Refining an antibody against a HicB family protein

The target is a predicted nuclease of the RNase H fold, HicB family, from Gammaproteobacteria, possibly a single domain of it: MNVRYSVLIRWSDGDQCYVASLSEFGPYAHTHGQTYEEALTNAKEALALLIEDTRPLPEPQTYRAGEPASRFTA

The starting antibody Fv, with heavy (HC) and light (LC) chains each numbered sequentially: VH: QVQLEQSGAEVKKPGSSVKVSCKASGPVLNTNYVSWVRQAPGQGLEWMGRIVPVFGWKNYAQKFQGRVTFTADKSTATSYMELRSLKSEDTAVYYCARHDMSDNHLDNTVWGLGTTVTVSS VL: DIVMTQSPLSLPVIPGEPASISCRSSQSLVDFEGYNYLDWYLQKPGQSPQLLIYLASNRASGVPDRFSGSGSGTDFTLTISRVEAEDVGVYYCLQSIYPKSHTFGGGTKLEIK

Here is the predicted structure of the unmutated complex.
């Protein structure tokens, strides 16, 4: 069982906080925090629950060398 | 399927507080969160905020910041909304709704039947 | 806060005819992956709201295919291809692009002429 999921942390001007996206689990799977560390801690806790409660598990989007970063899509 | 059971109607005086409960019956997931929405007589829906019961993470709409508190009791699958310093403008039906974070459960949203709160002198 | 504006306020229809309801947001609801965080709800008379459409265009489970959602960014439309008597109620859009702040539109009352 592969559970090596990604976390993407970005600042949100609308929420005035960092938002951590768990995109393999869909567009509503996110947490937030006032620091990178808080957002990441919350994301790891949410991820543990998502892994426990989601069936079937989505395929992890792992790093692949030479692949462009998603922020460059237009 | 999860069903949401809300506490009964309340009549309150201005300046007091009200605490509405929302109990889930049936299978709940730890990835669920609960939103609170109110509807004044003849008016539209107004989002009040949300809570993630497992973690106690809360977000309050700015209008209610300082007057509302969400809590949850994971052992009874019950969420609570307390609104303080009540005014006549707070007369409304108060709904809870249960949602999920995951794509697999996005359309598992369930609403309670509402709790009527009347604030009158 | 994001302001959500619905039109029309009231929509009288003849059964069997199409209906369209507009929802506009004061800010874009599309994220970096192209998802539009706009949901549609129906509140039938005397009932709790029920989810019709999520993420602008996806029908919730059990929703008839005469309901469809379209639009992107700031402009969204709910379309009912053939209105039935059971479709009477108030329709609300909801934006959820920011985890900490959600906003309903003001509502559109659909009623039979």

Every structure and every change in binding here is computed, not measured.

Q: Tighter or looser binding after HC N30K/LC D39L?

A: Tighter, by prediction, so this candidate becomes the reference. In CDR-H1, HC Asn30 touches the target's Leu49 and makes a backbone hydrogen bond to its Asp53. Lysine retains that bond and adds a salt bridge to Glu52 on the same acidic helix. LC residue 39, in CDR-L1, only grazes the target's Tyr28 before and after. Charge pairing is a plausible cause, but neither swap is tested alone.

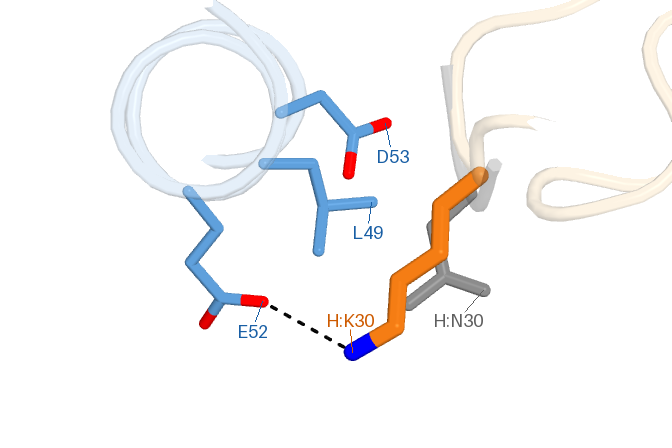
HC N30K beside the target's Leu49, Glu52 and Asp53, with the old side chain gray, the new one orange and target residues blue. The close-ups each come from a single predicted structure, whose polar contacts are dashed; only those that persist from model to model count as bonds in the text.

Q: LC F32E/Y37N: keep or toss?

A: Toss; predicted binding worsens greatly. In CDR-L1, LC Phe32 lies against the target's Leu8, Arg10 and Arg71, whereas glutamate holds only Arg10, through a salt bridge. LC Tyr37 covers the target's Pro27 and Tyr28 and hydrogen-bonds to the Pro27 backbone; asparagine merely brushes Tyr28. Charge apparently cannot replace the lost aromatic surface, though we cannot apportion the damage.

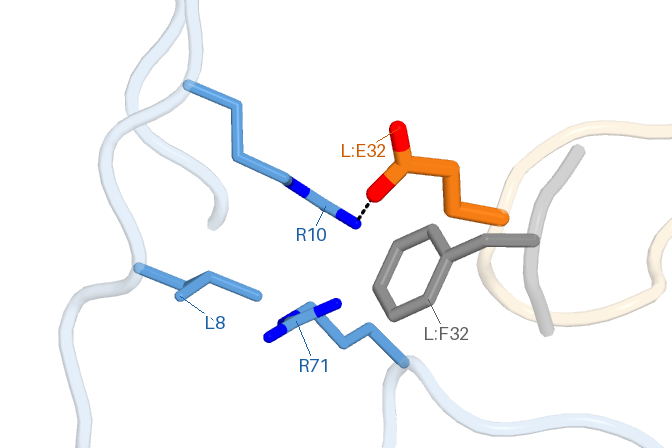
LC F32E with the target's Leu8, Arg10 and Arg71.

Q: What happens to affinity when LC S96Q is introduced?

A: Predicted affinity holds steady, and the reference stays. In CDR-L3, serine and glutamine both touch and hydrogen-bond to the target's Tyr28, so the extra length seems to add nothing.

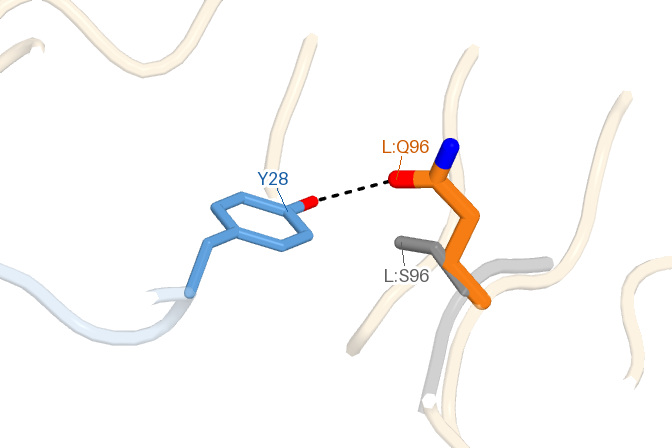
LC S96Q with the target's Tyr28.

Q: Does HC T31F bind more tightly or more loosely than the reference?

A: Neither; it is predicted to bind about as well, and is set aside. HC Thr31, in CDR-H1, rests against the target's Leu49 and Leu50 and hydrogen-bonds to its Asp53. Phenylalanine gives up that bonding and lies against the target's Ala46 and Leu50, while HC Lys30 gains a salt bridge to Asp53. These gains may offset the losses.

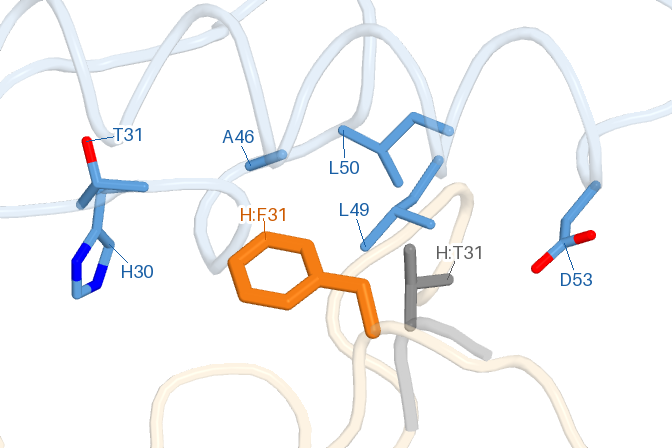
HC T31F with the target's Ala46, Leu49, Leu50 and Asp53.

Q: What is the binding outcome of LC Y98G/P99I?

A: No meaningful shift is predicted, so the reference stands. In CDR-L3, LC Tyr98 leans on the target's Gly14 and Asp15, a contact that glycine all but loses. LC Pro99 touches the target's His30; isoleucine also reaches its Asp15, Val19 and His32 and forms a backbone hydrogen bond to Asp15. A loss and a gain could be cancelling.

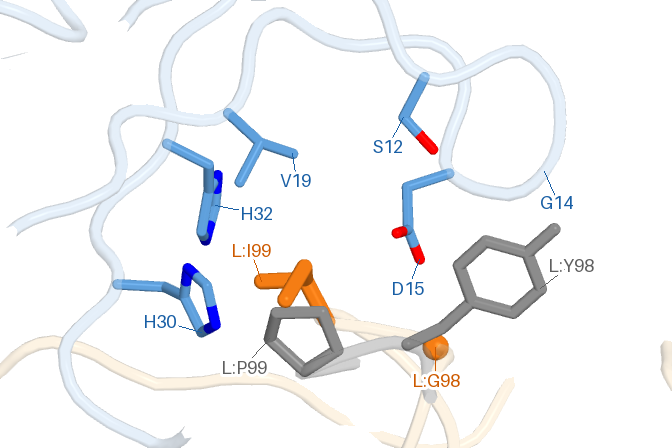
LC Y98G/P99I with the target's Gly14, Asp15, Val19, His30 and His32.

Q: Tighter or looser after LC Y98S?

A: Looser in the model, so tyrosine stays. Serine hydrogen-bonds to the target's Asp15 but loses the ring's contact with the Gly14–Asp15 loop. Next door, LC Pro99 leaves the target's His30 and LC Lys100 loses its backbone bond to Asp15. The ring probably helps seat this stretch of CDR-L3.

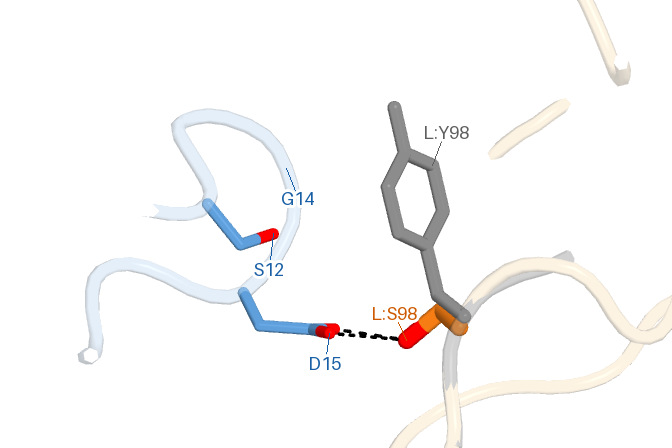
LC Y98S with the target's Ser12, Gly14 and Asp15.

Q: LC P99I by itself: keep or toss?

A: Keep; predicted binding improves, giving a new reference. Isoleucine trades proline's contact with the target's His30 for its strand residues Val19 and His32. It also has the backbone NH that proline lacks, which may explain the new backbone bond to the target's Asp15. Elsewhere, HC Asn59 bonds to His32 and LC Lys100 to the Asp15 backbone. This suggests that removing LC Tyr98 masked the benefit earlier.

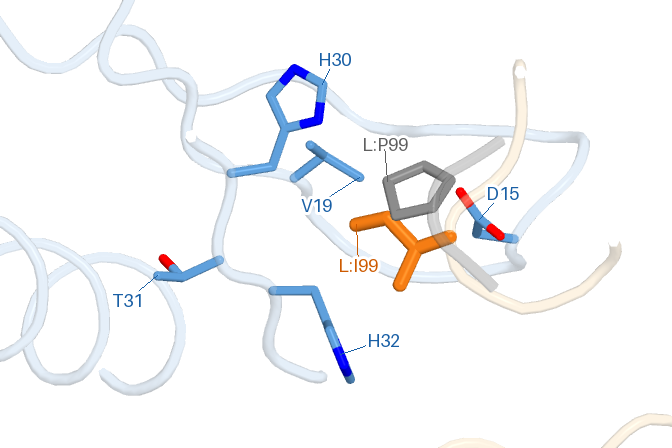
LC P99I with the target's Asp15, Val19, His30 and His32.

Q: What happens to affinity when LC S96Q enters this reference?

A: Computed affinity again holds steady, and serine remains. Glutamine reproduces its contact and hydrogen bond with the target's Tyr28, so either polar side chain appears adequate.

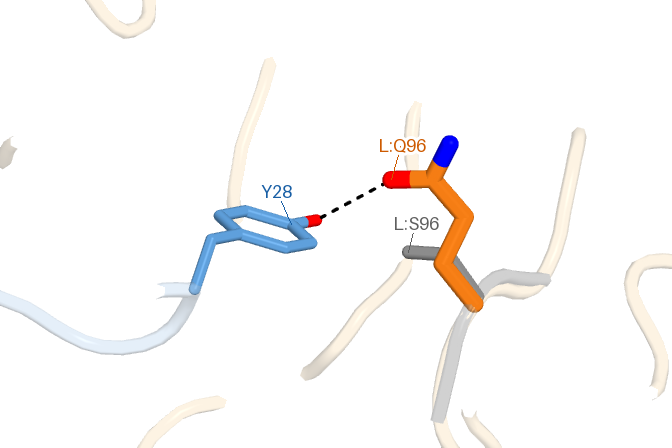
LC S96Q beside the target's Tyr28.

Q: Does HC N104V/LC L55F bind more tightly or more loosely than the reference?

A: Neither, by prediction, and we carry neither swap forward. HC Asn104, in CDR-H3, hydrogen-bonds to the backbone of the target's Arg55 and Pro56, whereas valine only skims that loop. In CDR-L2, LC Leu55 touches the target's Pro27, and phenylalanine takes in Tyr28 too. The changes may balance, or both may matter little.

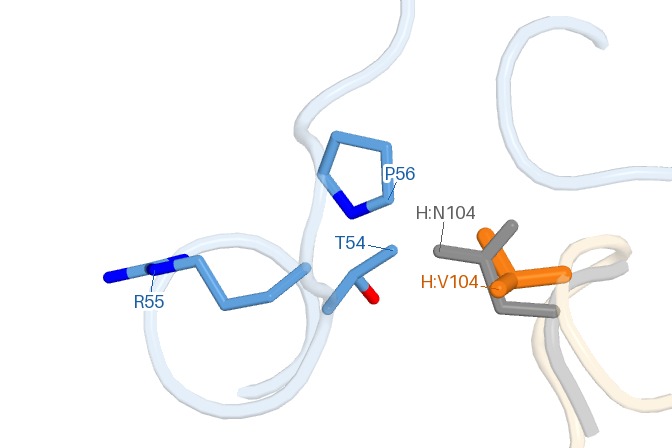
HC N104V with the target's Thr54, Arg55 and Pro56.

Q: What is the binding outcome of LC K100S?

A: No meaningful shift in the prediction, so lysine stays. This CDR-L3 residue hugs the target's Asp15, bonding both through its own backbone and to the aspartate's. Serine is less snug, but preserves the bond from its own backbone and also hydrogen-bonds to Asp15. The positive charge therefore looks dispensable.

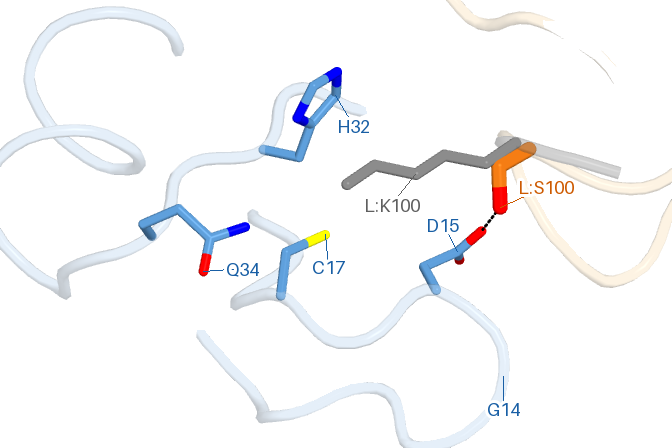
LC K100S with the target's Gly14, Asp15 and Cys17.

Q: Tighter or looser after HC L106M/LC L55M?

A: Neither, really, in the model, and both leucines remain. HC residue 106, in CDR-H3, goes from touching the target's Pro27 and Tyr28 to Tyr28 alone, while LC residue 55 goes from Pro27 alone to both. Nonpolar cover of this loop seems simply to be redistributed.

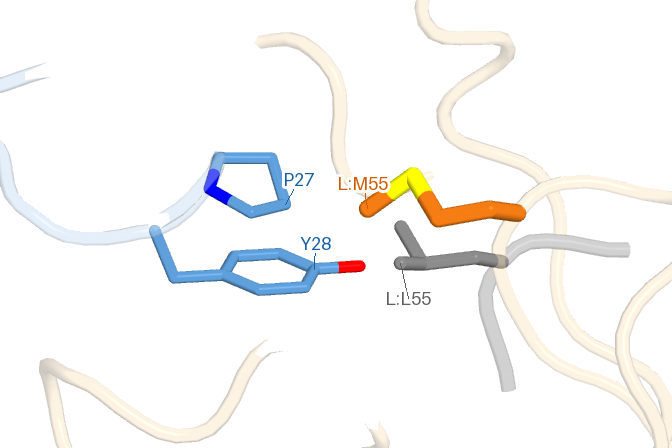
LC L55M with the target's Pro27 and Tyr28.

Q: HC D103S: keep or toss?

A: Either would do, as predicted binding is unaffected; we retain aspartate. This CDR-H3 residue pairs backbone to backbone with the target's Phe25. Serine does likewise, shifting its other contact from the target's Gly26 to Phe25, so the main chain probably matters most. HC Lys30 also loses its salt bridge and HC Thr31 its hydrogen bonds, and the contacts do not explain why that costs nothing apparent.

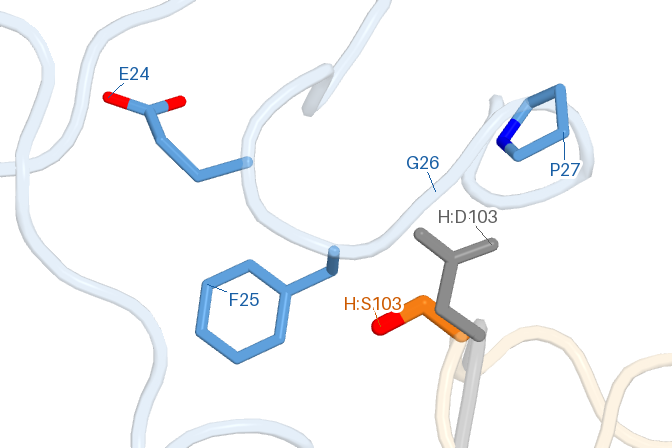
HC D103S with the target's Phe25 and Gly26.

Q: What happens to affinity when HC T31K is introduced?

A: Predicted affinity falls, and threonine stays. Lysine still touches the target's Leu49 and Leu50, and meets its Asp53 without hydrogen bonding or a salt bridge. HC Leu29 and HC Val54 also lose contact with that helix. Phenylalanine gave up the same bonds harmlessly, so the likelier problem is an unpaired charge beside a nonpolar patch.

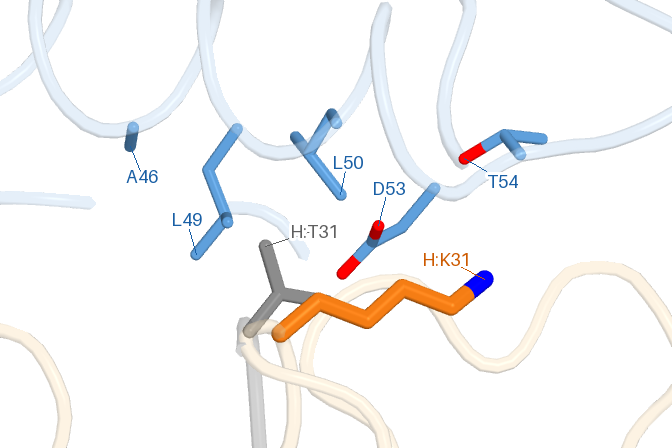
HC T31K with the target's Leu49, Leu50 and Asp53.

Q: Does HC H99Q bind more tightly or more loosely than the reference?

A: More tightly, the prediction says, and it becomes the reference. HC His99, in CDR-H3, has no lasting contact with the target, whereas glutamine settles against the target's Tyr28. HC Tyr33 gains a hydrogen bond to the Tyr28 backbone, and HC Trp57 reaches the target's Ala46. The more flexible side chain may let this region fit more closely.

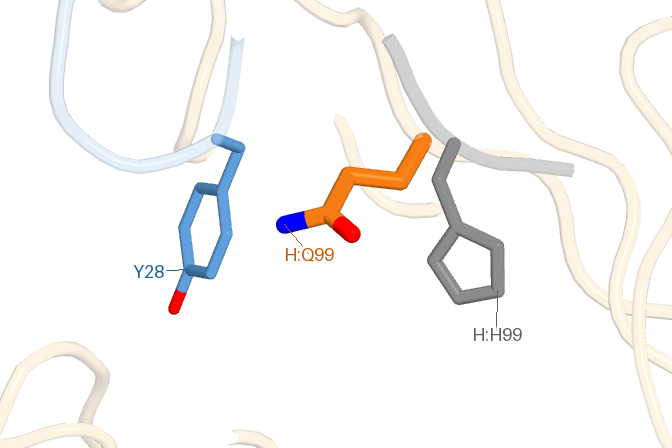
HC H99Q with the target's Tyr28.

Q: What is the binding outcome of LC E33Q?

A: No meaningful shift is computed, so glutamate stays. In CDR-L1, both side chains hydrogen-bond to the target's Ser23, which suggests that the bond needs no charge.

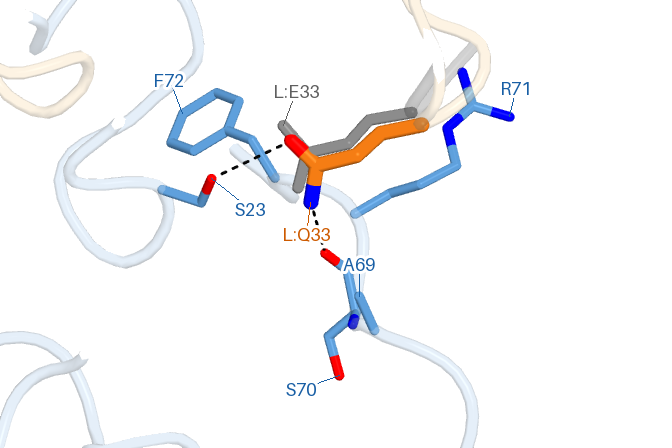
LC E33Q with the target's Ser23 and Arg71.

The best design carries HC N30K/H99Q and LC D39L/P99I, and is predicted to bind far better than the starting antibody: VH: QVQLEQSGAEVKKPGSSVKVSCKASGPVLKTNYVSWVRQAPGQGLEWMGRIVPVFGWKNYAQKFQGRVTFTADKSTATSYMELRSLKSEDTAVYYCARQDMSDNHLDNTVWGLGTTVTVSS VL: DIVMTQSPLSLPVIPGEPASISCRSSQSLVDFEGYNYLLWYLQKPGQSPQLLIYLASNRASGVPDRFSGSGSGTDFTLTISRVEAEDVGVYYCLQSIYIKSHTFGGGTKLEIK

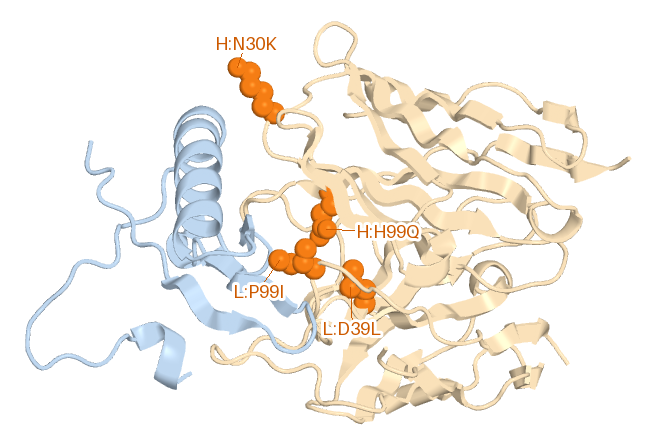
The final complex, with the target pale blue, the binder pale orange and the changed side chains as orange spheres.

What does this target want from a binder? Along its helix from Asn42 to Asp53, the predictions favor lysine at HC 30 near Glu52, a swap tested only together with LC Leu39, and an uncharged residue at HC 31. HC Phe55 and Trp57, never varied, cover more of that helix.

Around the target's Pro27 and Tyr28, they favor glutamine at HC 99, tyrosine at LC 37 and nonpolar side chains at HC 106 and LC 55. Phenylalanine at LC 32 covers the target's Leu8 and Arg10. By the target's Asp15 loop and neighboring strands, they favor tyrosine at LC 98 and isoleucine at LC 99. LC 33, 96 and 100 and HC 103 accept the polar alternatives tried, each preserving a local hydrogen bond.

The predictions argue against lysine at HC 31, shrinking LC Tyr98, and replacing LC Phe32 and Tyr37 together with smaller polar residues, even when a new salt bridge or hydrogen bond forms.